Side-chain substitutions in a minibinder against a rhodanese-like domain

The surface covered by the binder was a largely helical face of a rhodanese-like domain-containing protein from Gammaproteobacteria, where nonpolar side chains lay among charged and polar ones. The 66-residue minibinder met it with its first and third helices.

Target sequence: MQEKTPLEIKEMMASNPILKIVDVREQWEFDKCHIANSKHIPMGKIPDSIDYFEGSSEYVIVCHHGIRSRTVALYLEQNGVNNLYNLTGGLEKWSDDVDPDMEKYR

Starting binder sequence: GSYEEEYYREKKIMKIVMAAMQRYKNGNRAISVEELKELFGDDDSDAFRSAIEFYEGYLKRMRRKQ

Predicted structure:
Amino acid sequence: MQEKTPLEIKEMMASNPILKIVDVREQWEFDKCHIANSKHIPMGKIPDSIDYFEGSSEYVIVCHHGIRSRTVALYLEQNGVNNLYNLTGGLEKWSDDVDPDMEKYR
Amino acid sequence: GSYEEEYYREKKIMKIVMAAMQRYKNGNRAISVEELKELFGDDDSDAFRSAIEFYEGYLKRMRRKQ
């Protein structure tokens, strides 16, 4: 599992057609804002959703600050998922560095 | 609170949940959800609720493997 900055993820999205964004925030957080085309799997549902990650894609795990998503990524790695990235700083840093029009909350 | 207070709260919660999971993986008894709630008192944050759901799912999955 690798830590990647918002700018690195933006570049990877442009160059990697099998990269998928997985947002592990709560539903209300996802409804306020999210990266376009993100898959939403709340953190609490991840243990029941490991099969989602068994494909050939690469996955970026995201949350608000990068902390919940890092926990999820480490858990998935311990369960044999090897194609994972964590968005460092979360959507808070993403809105600062990549998408200044994204609605901030808290 | 502030952004910094929420950040450090999340960090503390996740550190403790990860430690509980690691202890169970290493063969120790499962720290119960009730014991985790006692450590955090009346925390009703989304981060805490998410972490508890995650831990419950982890335990359920680990027990299915047994």

All structures, and all gains, losses and neutral effects reported here, were computed rather than measured. Each step altered the parent sequence, meaning the best design up to that point.

The first step was E10D+K25N, both in helix 1. Binder E10 hydrogen-bonded to target H65, rested against I67 and formed a salt bridge with R68, while binder K25 grazed target Q78. The pair was evaluated for its effect on binding, and the prediction was neutral, so the parent stood. D10 kept the H65 and I67 contacts without the salt bridge, and N25 still grazed Q78. The salt bridge therefore seemed dispensable.

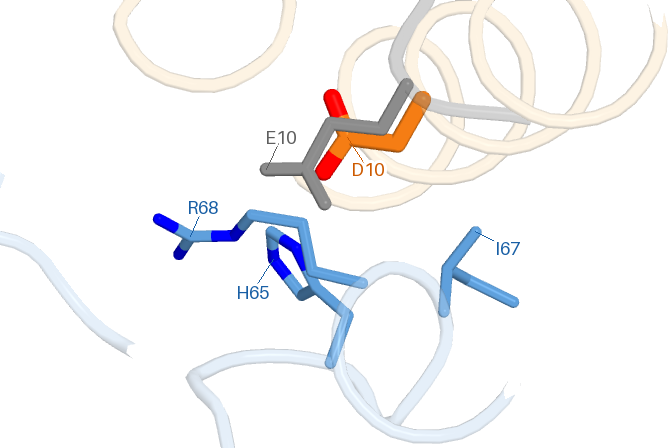
E10D beside target H65, I67 and R68, with the old side chain gray, the new one orange and target residues blue. Throughout, dashed lines are the polar contacts of just the one model drawn; the text counts only contacts that most of the models share.

D46A replaced a helix 3 aspartate that lay against target W28 and hydrogen-bonded to it. Applied to this binder, it was predicted to be beneficial, and the variant became the parent. A46 packed against target W28 and E29. Elsewhere, binder K11 reached target I67 and binder S50 gained a hydrogen bond to target R68, although binder F54 lost contact with target I46. Removing a negative charge near the target's E26 and E29 plausibly outweighed the lost hydrogen bond.

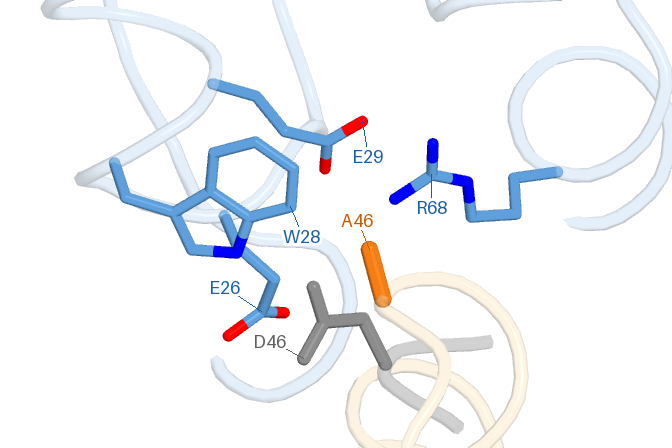
D46A with target E26, W28, E29 and R68.

E6R+E10N changed two helix 1 glutamates that lay against target H65, with E10 also hydrogen-bonding to it and touching I67. In comparison to the parent sequence, the variant showed a large loss of predicted affinity. R6 hydrogen-bonded to the backbone of target R106, but N10 made no stable contact. New hydrogen bonds from binder Y3 to target H65 and E92 came with lost packing at binder positions 3, 46 and 50. Stripping acidic groups from beside the target's histidine and arginines was a likely cause, though neither substitution could be blamed alone.

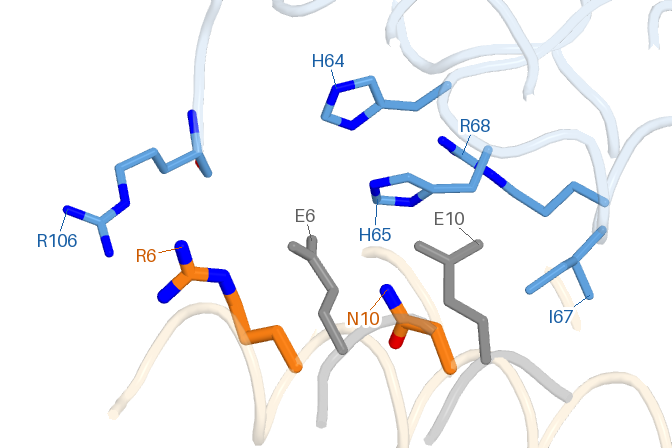
E6R+E10N with target H65, I67, R68 and R106.

N28D altered a binder loop residue that had no persistent contact with the target. This variant was predicted to bind about as well as the parent and was not retained. D28 also stayed clear of the target, which probably explained the tolerance, and binder F54 regained its contact with target I46.

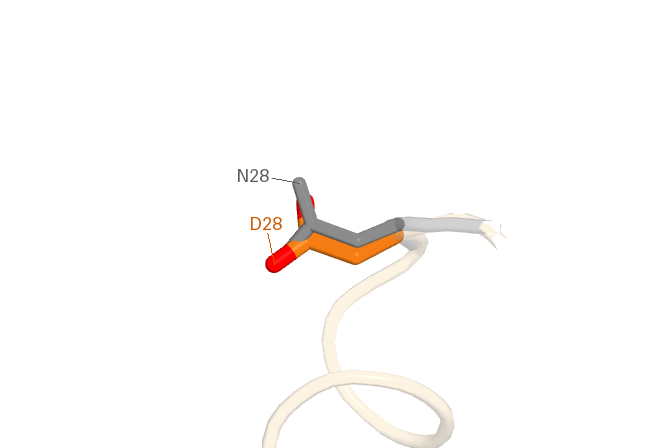
N28D, with no target residue close enough to be drawn.

The next step, E10Q, exchanged the carboxylate that engaged target H65 and I67 for an amide of similar size. Predicted affinity worsened sharply. The binder adopted a different pose, in which Q10 hydrogen-bonded to target R70, T71 and the backbone of I67. Since shape was nearly conserved, and aspartate had been tolerated, the negative charge appeared to help hold the original orientation.

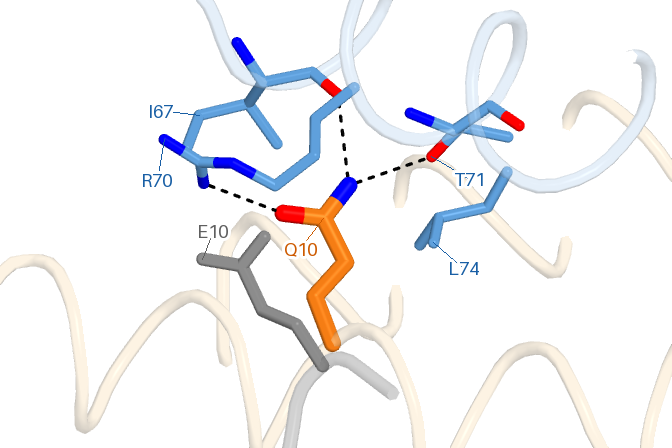
E10Q with target I67, R70, T71 and L74, the old binder laid onto the new pose.

S50T+F54L changed two helix 3 residues. Binder S50 hydrogen-bonded to target E26 and R68 and touched M43, while binder F54 lay against target M43, P47 and Y75. Grafting the pair onto the parent greatly loosened its predicted grip, and no reliable binding mode emerged. Threonine's extra methyl may have crowded the polar site, or leucine may have covered too little of the nonpolar patch.

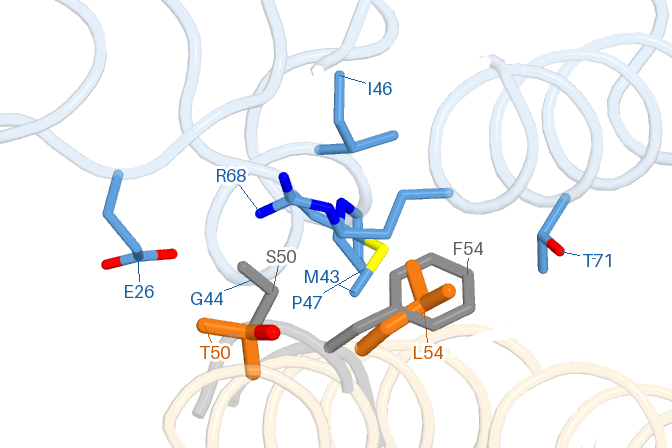
S50T+F54L with target E26, M43, P47 and R68.

S50D placed a carboxylate where the binder's hydroxyl had linked target E26 and R68. When it was evaluated for binding, the computed verdict was strongly unfavorable, and the complex could not be modelled with confidence. Aspartate might have paired with R68, but it could not donate a hydrogen bond to E26 and would probably have repelled it.

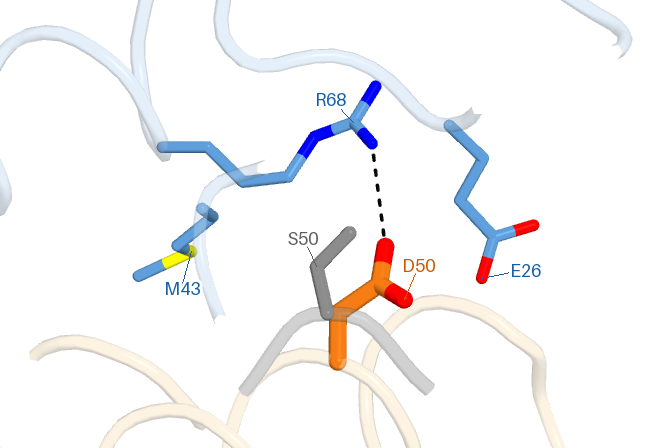
S50D with target E26, M43 and R68.

M18K+F54N replaced the helix 1 methionine resting on target T71 and the phenylalanine covering target M43, P47 and Y75. The combination was predicted to be highly detrimental to binding and gave no dependable pose. Both substitutions brought polar groups to largely nonpolar contacts, where shedding water would be costly, but their shares of the loss were unresolved.

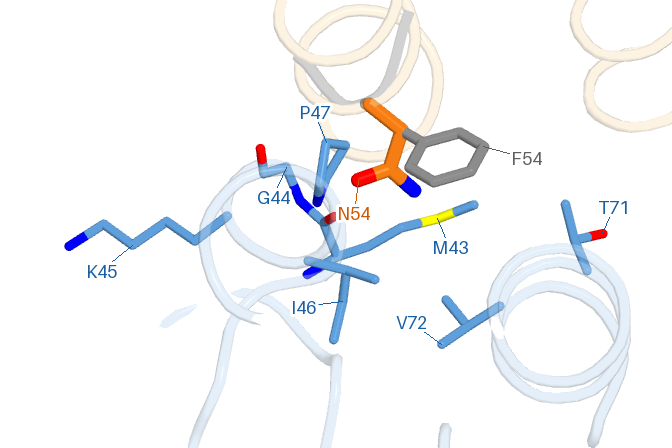
F54N with target M43, I46, P47 and T71, the variant laid onto the earlier pose.

E10T+R61N altered the glutamate at target H65 and I67 together with a helix 3 arginine that lay against target I50. Relative to the parent, the variant showed a loss of modelled affinity. The pose shifted, with T10 against target R70 and L74 and N61 hydrogen-bonded to target D48. The shift recalled E10Q and was consistent with loss of the carboxylate, although R61N may have contributed.

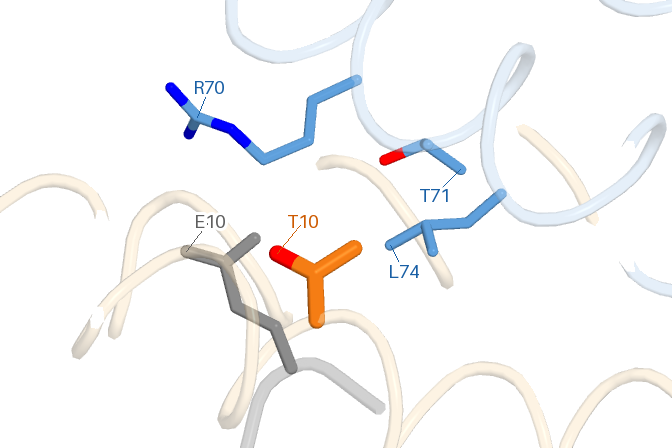
E10T with target R70, T71 and L74, the old binder laid onto the new pose.

E10A+M18I truncated the same glutamate and put a branched residue in place of the methionine on target T71. This variant was expected to bind far more weakly, and its placement on the target was uncertain. Alanine could not hydrogen-bond to target H65, which may have been sufficient cause, so the effect of isoleucine remained unknown.

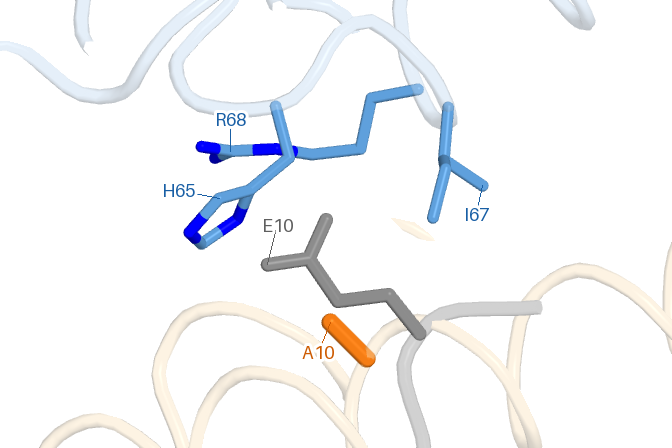
E10A with target H65, I67 and R68.

E10F+A47Y introduced aromatic rings at the H65-binding glutamate and at a helix 3 alanine that only brushed target R68. Predicted affinity fell steeply, and no trustworthy pose was obtained. The carboxylate was again absent, and either ring may also have been too bulky for the space around target R68.

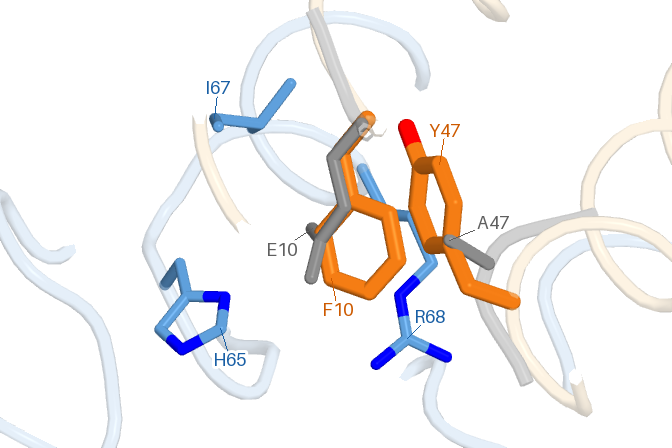
E10F+A47Y with target H65, I67 and R68, the variant laid onto the earlier pose.

G57A+Y58F changed adjacent helix 3 residues, of which G57 skimmed target P47 and Y58 packed against target Y75. Adding the pair improved the predicted grip, and this variant became the parent. A57 now rested on P47, F58 only lightly touched P47 and Y75, and binder A46 lost its contact with target W28. Alanine favors helices more than glycine and supplied a methyl to the proline ring, a plausible source of the gain, but the substitutions were not tested apart.

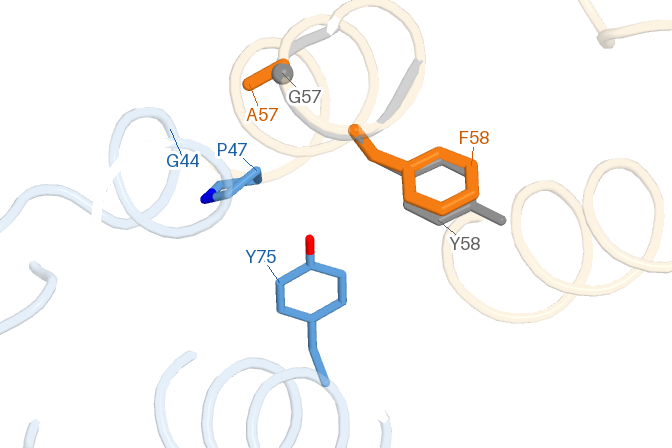
G57A+Y58F with target G44, P47 and Y75.

E53A removed a helix 3 carboxylate that sat close to the like-charged target E26. Its computed effect on binding was neutral, and the parent was kept. A53 made only marginal contact with target G44. Any repulsion had apparently been mild, or its relief was offset by the loss of the longer side chain.

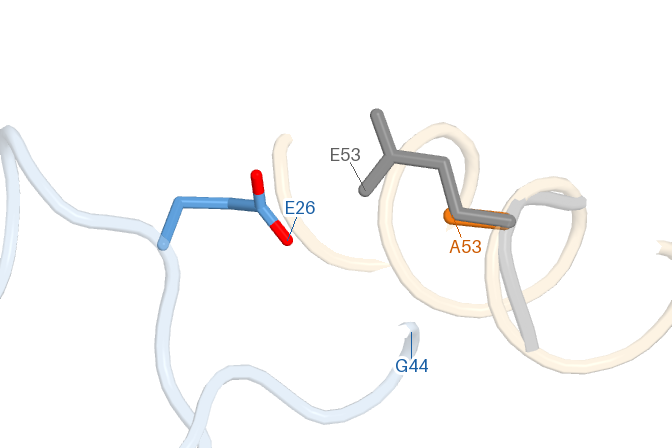
E53A with target E26 and G44.

A19E+E53A combined that substitution near target E26 with one at a helix 1 alanine that made no lasting target contact. The pair was predicted to be neutral for binding and was not carried forward. E19 remained off the interface and A53 again brushed target G44, suggesting that position 19 could accept a charge.

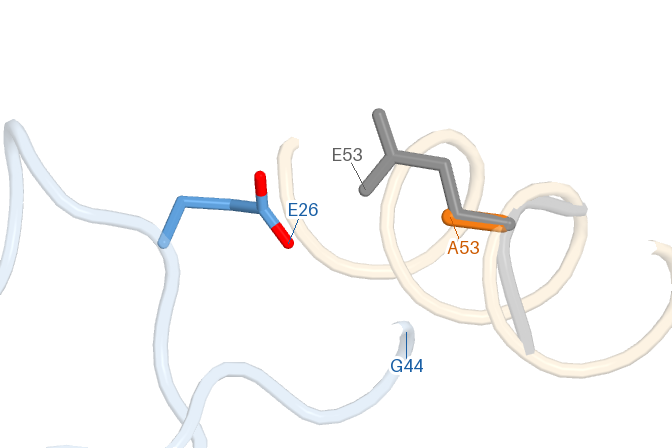
E53A, from A19E+E53A, with target E26 and G44.

K11A shortened the helix 1 lysine that lay against target I67. Compared with the parent, the variant showed essentially no change in predicted affinity and was set aside. A11 scarcely reached I67, so the lysine's packing probably contributed little.

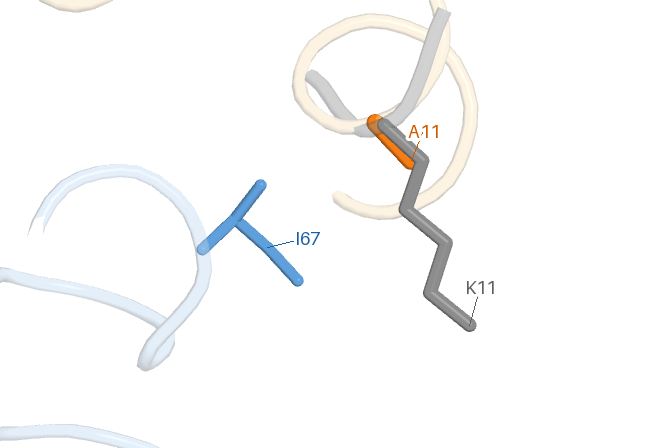
K11A with target I67.

M18I+F54I placed isoleucine at the methionine touching target T71 and at the phenylalanine on target M43, P47 and Y75. The variant was predicted to bind much worse and could not be positioned reliably. Both sites stayed nonpolar, which suggested that shape mattered at one or both, since isoleucine lacks the reach of methionine and the flat face of phenylalanine.

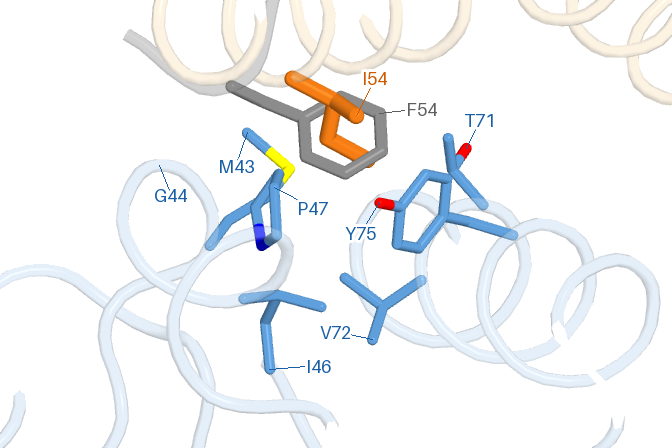
F54I with target M43, I46, P47, T71 and Y75.

The best design overall carried D46A+G57A+Y58F. It was predicted to bind far better than the starting design, with a confidently modelled interface.

Final binder sequence: GSYEEEYYREKKIMKIVMAAMQRYKNGNRAISVEELKELFGDDDSAAFRSAIEFYEAFLKRMRRKQ

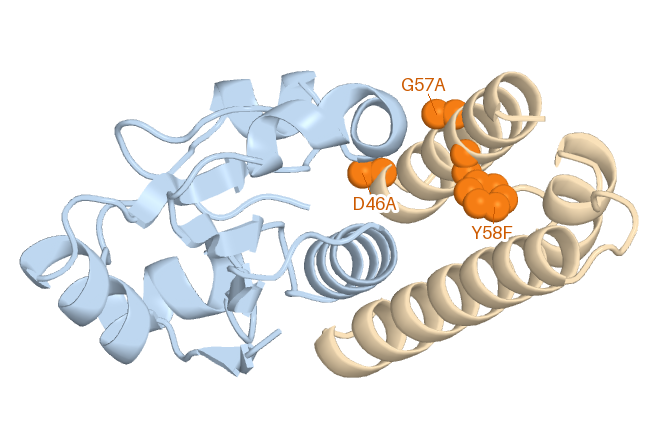
The final complex, with the target pale blue, the binder pale orange and side chains that differ from the start as orange spheres.

Taken together, the predictions favored a carboxylate at binder position 10, facing target H65, and a small hydroxyl at position 50, between target E26 and R68. They favored a nonpolar center with F54 on target M43, P47 and Y75 and M18 on target T71, although neither binder residue was varied alone. Binder M14 and M21 extended this packing and binder E6 and R64 paired with target R106 and D48, but none was tested in isolation. Alanine was preferred at position 46, and A57 with F58 near target P47, whereas binder positions 11, 19, 25, 28 and 53 tolerated the substitutions tried. The changes to avoid, on these predictions, were uncharged residues at position 10, aspartate at 46 or 50, and polar or branched replacements at 18 and 54.